# Designing a minibinder against a glycerol-3-phosphate responsive antiterminator

The target is the glycerol-3-phosphate responsive antiterminator from Eubacteriales, possibly a single domain of it.

Target sequence: MPLNKKHLLDLLADGPVIASVKDEEGLTAALESNASVLFLLYGDLLDVGDLTRRAKAAGKAVFLHLDLVEGLAAREVTVDFIARSTAADGILSTKPQLIRRARELGLVTVQRFFLLDSMALRNIEKHLTQDDPDLIEVLPGLMPRVIRQLSDATGKPIIAGGLIDRKEDVVAALAAGAVAVSATRPDIWAM

Starting 64-residue minibinder: RTPKNDRLIIQIIMKANKLKRDGKFTKKQADEAIDEALDMMKNIDDDDELEKALEELLDSLKRV

This is the structural model for those sequences.
Amino acid sequence: MPLNKKHLLDLLADGPVIASVKDEEGLTAALESNASVLFLLYGDLLDVGDLTRRAKAAGKAVFLHLDLVEGLAAREVTVDFIARSTAADGILSTKPQLIRRARELGLVTVQRFFLLDSMALRNIEKHLTQDDPDLIEVLPGLMPRVIRQLSDATGKPIIAGGLIDRKEDVVAALAAGAVAVSATRPDIWAM
Amino acid sequence: RTPKNDRLIIQIIMKANKLKRDGKFTKKQADEAIDEALDMMKNIDDDDELEKALEELLDSLKRV
Repeated sequence: MPLNKKHLLDLLADGPVIASVKDEEGLTAALESNASVLFLLYGDLLDVGDLTRRAKAAGKAVFLHLDLVEGLAAREVTVDFIARSTAADGILSTKPQLIRRARELGLVTVQRFFLLDSMALRNIEKHLTQDDPDLIEVLPGLMPRVIRQLSDATGKPIIAGGLIDRKEDVVAALAAGAVAVSATRPDIWAM
Repeated sequence: RTPKNDRLIIQIIMKANKLKRDGKFTKKQADEAIDEALDMMKNIDDDDELEKALEELLDSLKRV
């Protein structure tokens, strides 16, 4: 059965630390870790299929960050390529057109938002209404008040991402209502 | 703190938030359960006492 939003949330309830992988060393460590969900933050057109298949062979749910895969244009057909040619369960993107196409194709969607100022925060509900992602990732990750506000206002599951380097940061984000934390450090994955 | 106690606090948080999402807890009930666990972490110095207290809280959440 393909991964869906409910299955993802069940996986995250048992292990809310997502292994965000930025290179081959990180992928090797993540595949050996207890993390059930991986975000692939690297790759190119030639290797992305094999990277996702390696993750699936290790029993992981795997998401591709489409904005970061080299050789892919930010076009709807790129998502069709991902759906046909990789084993990705879902995608991450900042780009509305990629999120919308991924939803049409049945991939699980994580829309990423960089909350750098109050204007970005005020506009987020408008973006979510138009794009309707399954989950959102907010960056930087340790913003407990913002996590609570967005969860209450939108009802969307929130992933806290970026600059999560310590156990206390993980606990604080989850206590604020995030369903998961995205971290790039293997010692956080062991939590 | 110990690795086991770190895992217990996360399990409590995730269970409380799941009960809220499932409609079995209000926001206030979930916040109170989470705050109780965080208060235990702050106020109980002995790791074995903390472990026992966290396990009892987690068990109570599992019975909801």

The site centers on nonpolar target residues: V171, L174 and A175 in a helix, and P16 and M191 in loops. Binder helix 1 covers them with I9, I10, I13 and M14, while its D6 forms a salt bridge with target K167 and its N17 hydrogen-bonds to the backbone of target L174. From binder helix 2, I34 rests on target A175 and K27 on target D152.

None of these binders has been made or assayed, so every structure and binding effect is a prediction. Each variant adds binder mutations to the parent sequence, the best design up to that point, and is compared with it.

## 1. R7I and M14W

Problem: How do R7I and M14W, both in helix 1, affect binding?

Solution: The pair is expected to reduce affinity, so the starting design remains the parent sequence. Tryptophan reaches target L12, A13 and V179 and hydrogen-bonds to the V179 backbone. It keeps methionine's contact with target P16 but gives up L174. Binder position 7 loses a faint touch on target M191, and binder K27 leaves target D152. Losing L174 may outweigh the gains, though neither mutation is tested alone.

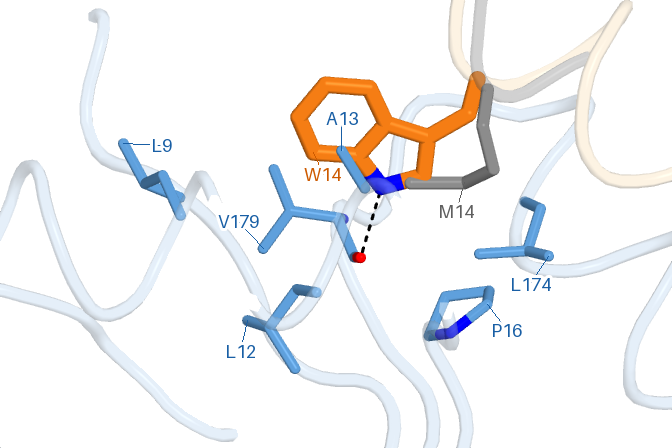
M14W near target P16, L174 and V179, with the old side chain gray, the new one orange and target residues blue. These views use one predicted model apiece and draw its polar contacts as dashes; the text goes by what most predictions agree on, which may be fewer bonds.

## 2. L38V

Problem: What does L38V do in helix 2?

Solution: This mutation is expected to reduce affinity and is dropped. Leucine grazes target V171 and A175, whereas the shorter valine makes no lasting contact. Leucine may help seal the edge of the interface or support the binder's fold.

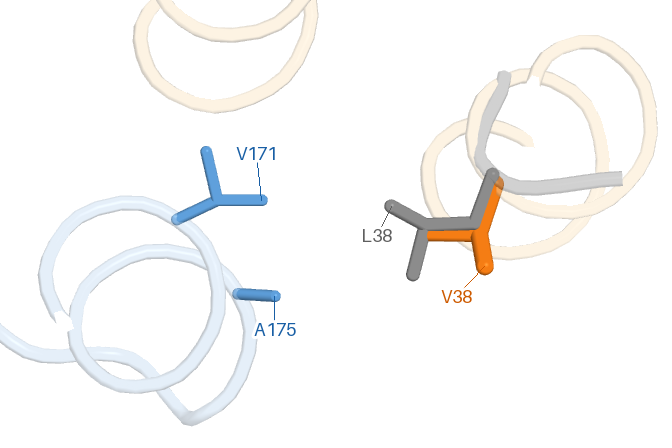
L38V beside target V171 and A175.

## 3. R1T and N17H

Problem: What follows from R1T at the N-terminus and N17H in helix 1?

Solution: Together they are expected to enhance affinity, and the variant becomes the parent sequence. Arginine makes no stable contact, but threonine hydrogen-bonds to target K167 and removes a positive charge near that lysine. Histidine preserves asparagine's bond to the target L174 backbone and also lies against G177. Either could supply the gain.

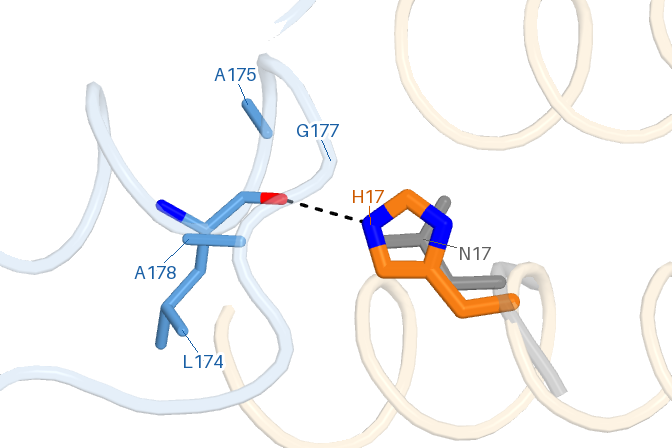
N17H with target L174, A175, G177 and A178.

## 4. R7T, I34L and L38V

Problem: How does the binder respond to R7T in helix 1 with I34L and L38V in helix 2?

Solution: A large reduction in affinity is expected, and the parent sequence stands. Leucine 34 meets target A175 just as isoleucine does. Binder position 7 loses its light contact with target M191, and position 38 loses V171 and A175. L38V, already unfavorable alone, probably accounts for part of the drop.

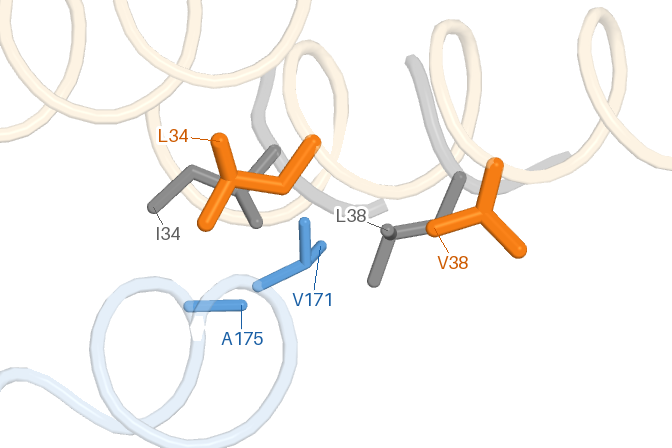
I34L and L38V near target V171 and A175.

## 5. R7Y, M14I and R21V

Problem: What is the effect of R7Y, M14I and R21V along helix 1?

Solution: The combination is expected to reduce affinity sharply and is set aside. In the current parent sequence, M14 spans target A13, P16, L174 and V179, while the shorter, branched isoleucine keeps only A13 and P16. Tyrosine 7 and valine 21 lose the arginines' marginal contacts with target M191 and L9, respectively. The lost reach at position 14 is a plausible contributor.

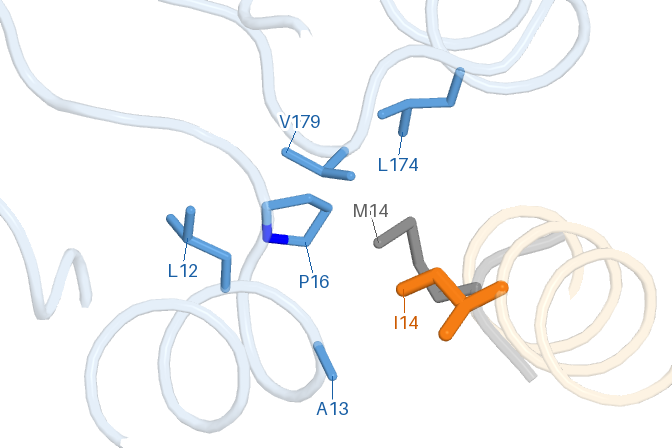
M14I among target A13, P16, L174 and V179.

## 6. K18F

Problem: What happens with K18F in helix 1?

Solution: Affinity is expected to stay about the same, and the parent sequence is retained. Lysine only brushes target D10, and phenylalanine finds no stable partner, so little seems to be lost or gained.

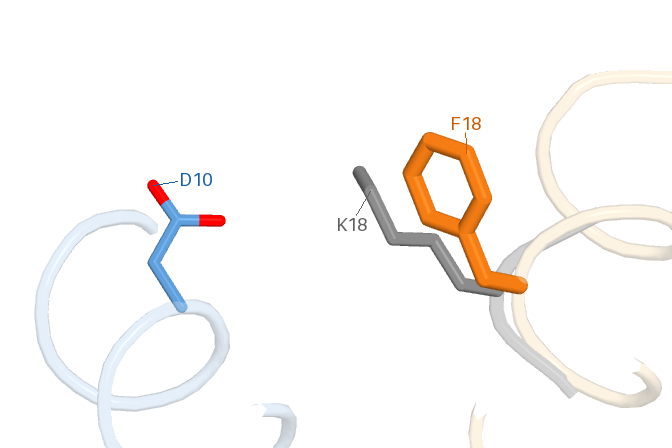
K18F near target D10.

## 7. I34V

Problem: How does I34V in helix 2 change binding?

Solution: I34V is expected to enhance affinity and joins the parent sequence. Both side chains rest on target A175, so the contacts do not explain the gain. Valine, one carbon smaller, may let helix 2 settle more comfortably against the target.

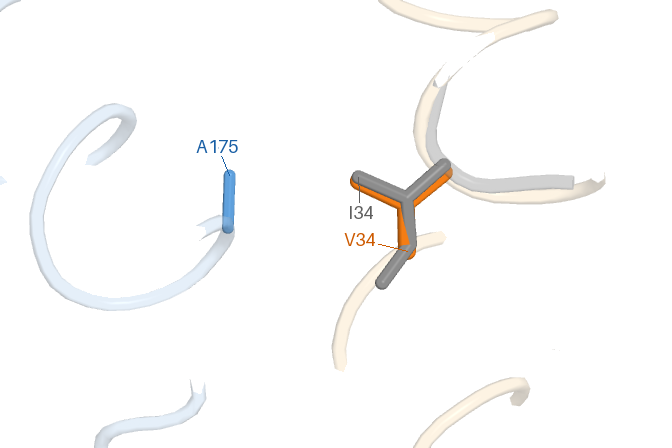
I34V against target A175.

## 8. I10V, I13L and L38R

Problem: What results from I10V and I13L in helix 1 with L38R in helix 2?

Solution: This variant is expected to reduce affinity greatly and is not kept. Valine 10 still meets target P16 and L174, leucine 13 adds V171 to L174 and A175, and arginine 38 lies against A175. Binder D31 gains a salt bridge with target R148, but binder K27 also approaches that like charge. Placing arginine on a nonpolar surface may be costly, though its share cannot be separated.

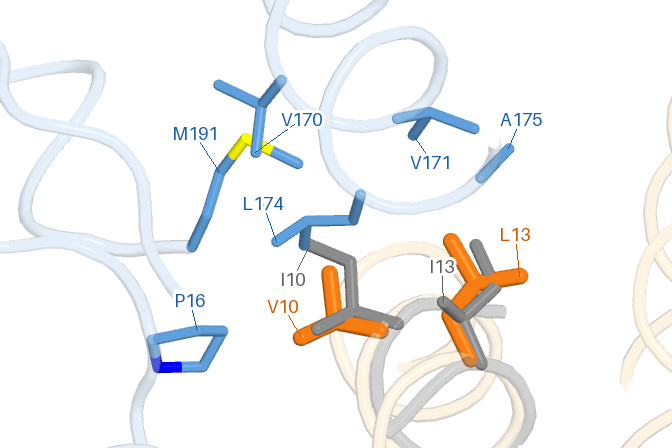
I10V and I13L with target P16, V171, L174 and A175.

## 9. M41L

Problem: Does M41L in helix 2 alter binding?

Solution: No appreciable change in affinity is expected, so M41 stays. Neither side chain engages the target, and the two are similar in size and greasiness.

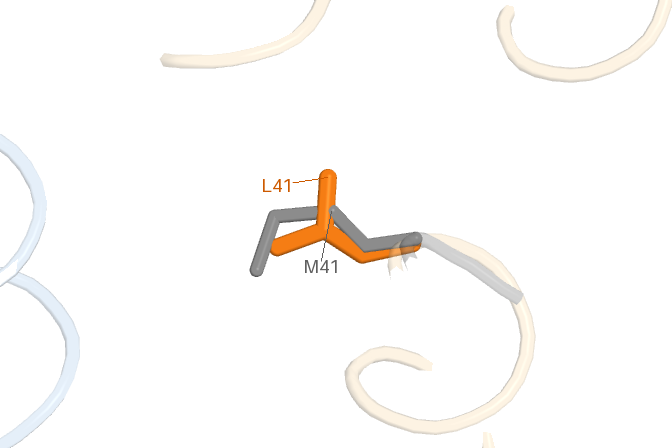
M41L, with no target residue close enough to draw.

## 10. I10D

Problem: What does I10D do in helix 1?

Solution: It is expected to reduce affinity severely and is discarded. Isoleucine sits on target P16 and L174, while the aspartate variant has no reliably modelled binding arrangement. The likely reason is that a carboxylate would have to shed water on a nonpolar patch with nothing to offset its charge.

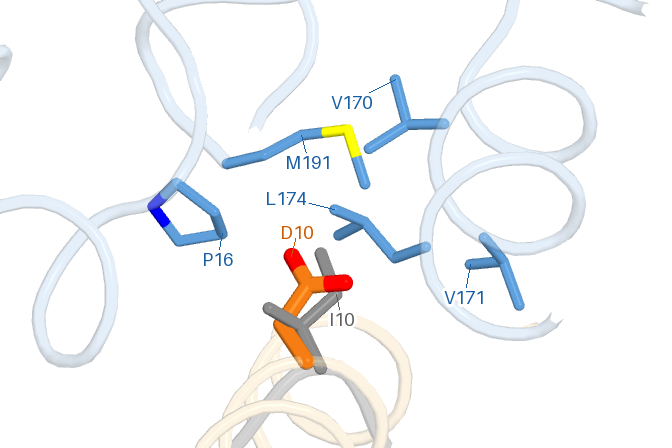
I10D laid onto the parent sequence's pose, near target P16, V171, L174 and M191.

## 11. M14F and H17K

Problem: How do M14F and H17K in helix 1 perform together?

Solution: They are expected to reduce affinity substantially, leaving the parent sequence in place. Phenylalanine holds target A13, P16 and L174 but loses V179. Lysine keeps the bond to the target L174 backbone, adds one to the A178 backbone and touches G177. Elsewhere, binder D6 gains target M191, while binder R21 loses its contact with target L9 and its salt bridge with D10. The losses may outweigh the added bonding.

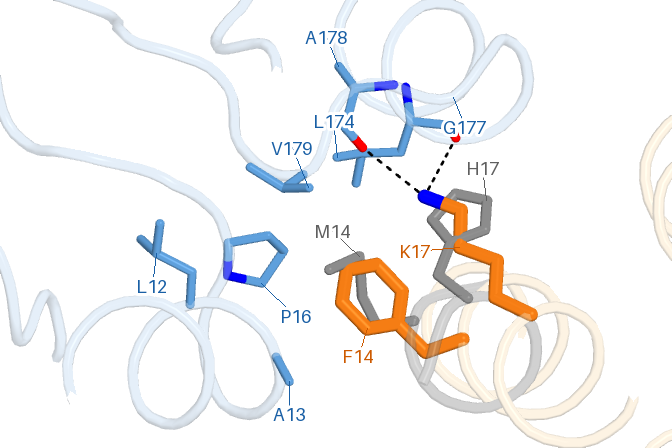
M14F and H17K with target P16, L174, G177, A178 and V179.

## 12. I13M and H17N

Problem: What comes of I13M and H17N in helix 1?

Solution: Affinity is expected to fall steeply, and neither mutation is adopted. Methionine adds target V171 to isoleucine's L174 and A175. Asparagine merely skims target L174, G177 and A178, and binder R21 again lets go of target L9 and D10. Asparagine bonds to the L174 backbone in the starting design but not here, so that bond seems to depend on its surroundings.

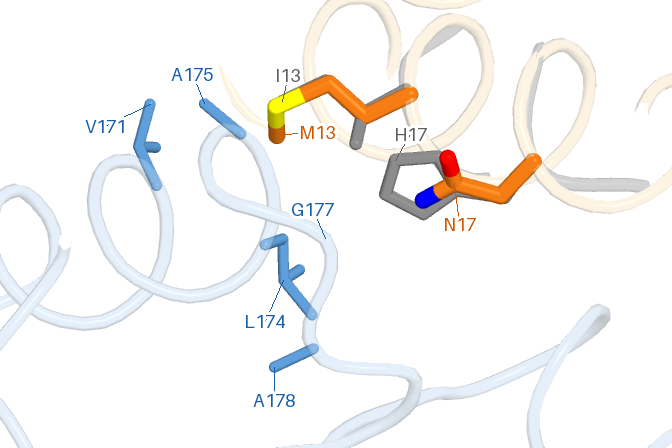
I13M and H17N near target V171, L174, A175 and G177.

## 13. I10W, K18H and R21G

Problem: What is the effect of I10W, K18H and R21G in helix 1?

Solution: The set is expected to reduce affinity drastically and is rejected. The variant cannot be placed on the target with confidence, so its contacts are unknown. Tryptophan may be too bulky for isoleucine's place on target P16 and L174. Glycine can loosen a helix and cannot replace arginine's links to target L9 and D10. Histidine replaces a lysine that only skirts target D10.

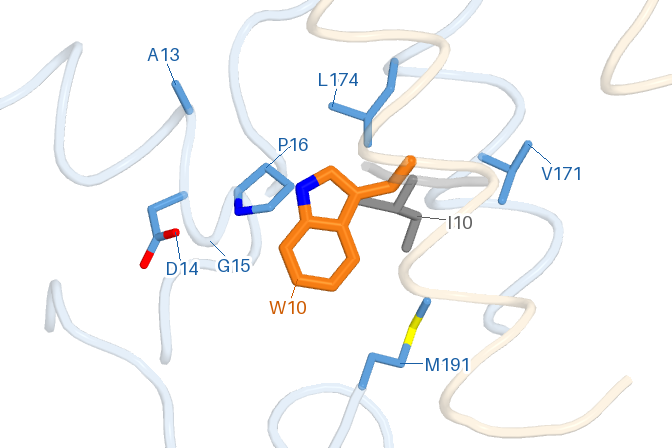
I10W with target P16, V171, L174 and M191.

## 14. L38F

Problem: How does L38F in helix 2 affect the interface?

Solution: A large drop in affinity is expected, so L38 remains. Phenylalanine presses on target V171 and A175, which leucine only grazes. Binder I10 gains target V171 and binder H17 gains A175, but H17 loses its bond to the L174 backbone and binder V34 loses A175. The ring appears to wedge its neighbors out of position.

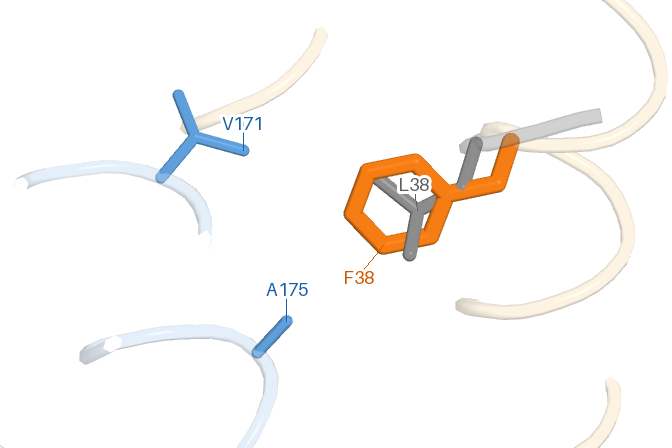
L38F beside target V171 and A175.

## 15. M40L, D59A and K62R

Problem: What follows from M40L in helix 2 with D59A and K62R in helix 3?

Solution: These mutations are expected to enhance affinity, and all enter the parent sequence. None of the positions makes a lasting target contact before or after, so the interface offers no explanation. An effect on the fold is possible, since alanine suits a helix better than aspartate, but no single mutation can be credited.

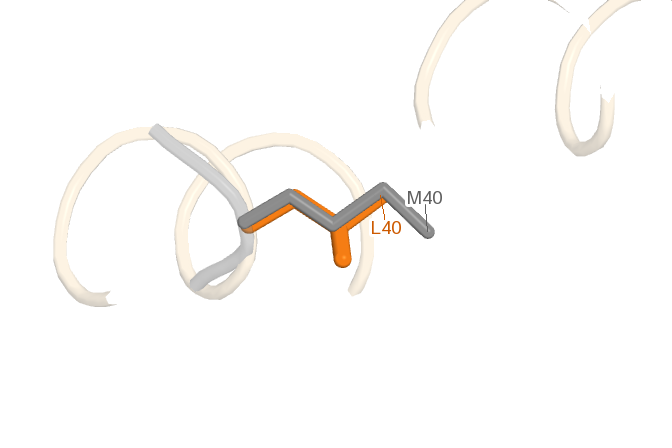
M40L, with no target residue within drawing range.

## 16. R21F, L38I and M41L

Problem: How does the binder fare with R21F in helix 1 and L38I and M41L in helix 2?

Solution: The variant is expected to reduce affinity considerably and goes no further. Phenylalanine keeps target L9 but cannot form arginine's salt bridge with target D10. Isoleucine 38 grazes target V171 and A175 as leucine does, and position 41 stays out of contact. Binder H17 and K27 gain target G177 and D152, respectively, while binder I10 loses M191. Since M41L alone is neutral, R21F and L38I are the likelier causes.

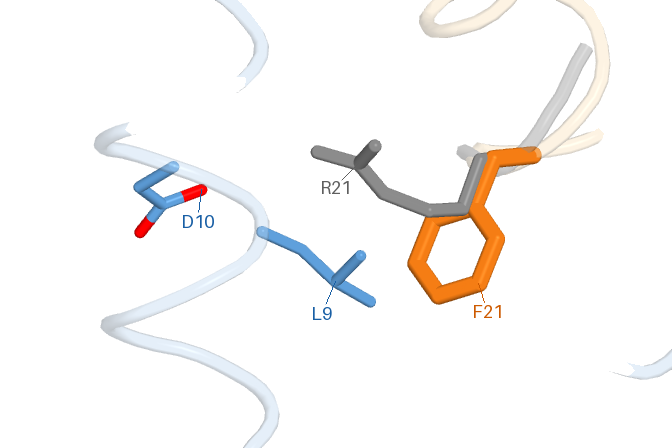
R21F near target L9 and D10.

## 17. D6S, I13L and M14V

Problem: What do D6S, I13L and M14V do in helix 1?

Solution: They are expected to reduce affinity strongly, and the parent sequence holds. Serine loses the salt bridge with target K167 and hardly reaches it. Valine keeps target A13 and P16 but loses L174 and V179. Leucine 13 adds target V171 and binder H17 gains G177, which apparently cannot compensate.

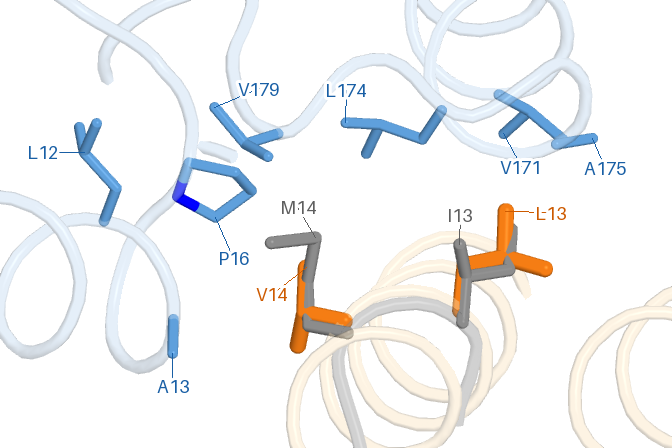
M14V and I13L with target A13, P16, V171, L174 and V179.

## 18. K18R

Problem: What is the effect of K18R in helix 1?

Solution: Affinity is expected to be essentially unchanged, and K18 is kept. Arginine trades a faint contact with target D10 for a salt bridge with target D14. Such a pairing at the rim probably competes with water and adds little.

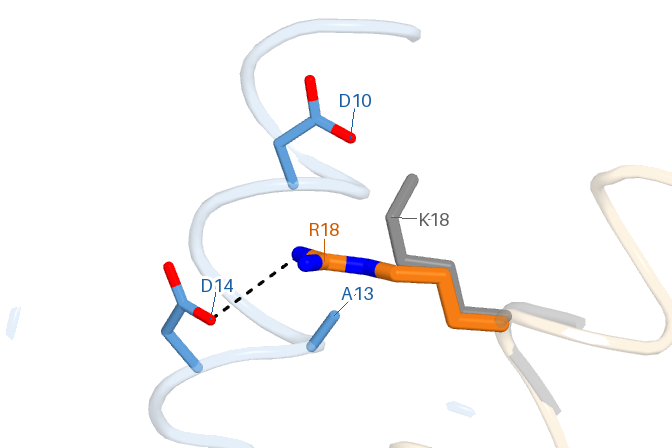
K18R with target D10, A13 and D14.

## The resulting design

Variant 15 is the best overall, carrying R1T, N17H, I34V, M40L, D59A and K62R. Its interface is modelled with confidence, and its predicted affinity is far above that of the starting design.

Final sequence: TTPKNDRLIIQIIMKAHKLKRDGKFTKKQADEAVDEALDLMKNIDDDDELEKALEELLASLRRV

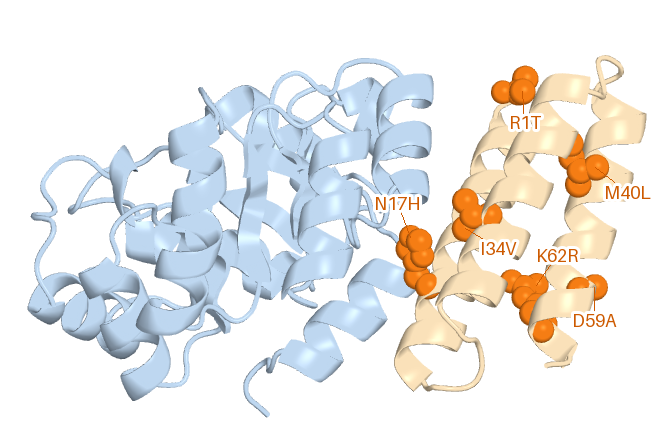
The final complex, with the target pale blue, the binder pale orange and side chains that differ from the start as orange spheres.

## What this target wants

The predictions favor a nonpolar face on binder helix 1: I9 on target V171, I10 on P16, L174 and M191, I13 on L174 and A175, and a long, flexible M14 spanning A13, P16, L174 and V179. Every variant altering I13 or M14 fares worse, though always with other mutations present. On helix 2, they favor the compact V34 against target A175, with leucine at binder position 38.

Around this core, the favored design uses polar side chains. Binder T1 and D6 engage target K167, H17 bonds to the target L174 backbone, and R21 meets target L9 and D10. Binder K27 pairs with target D152 and binder D31 with target R148, although K27 also lies near that arginine's like charge. Binder positions 18 and 41 tolerate the replacements tried.

The predictions argue against a negative charge at binder position 10, against shrinking L38 to valine or enlarging it to phenylalanine, and against gaining new contacts at the expense of those around target L174 and A175.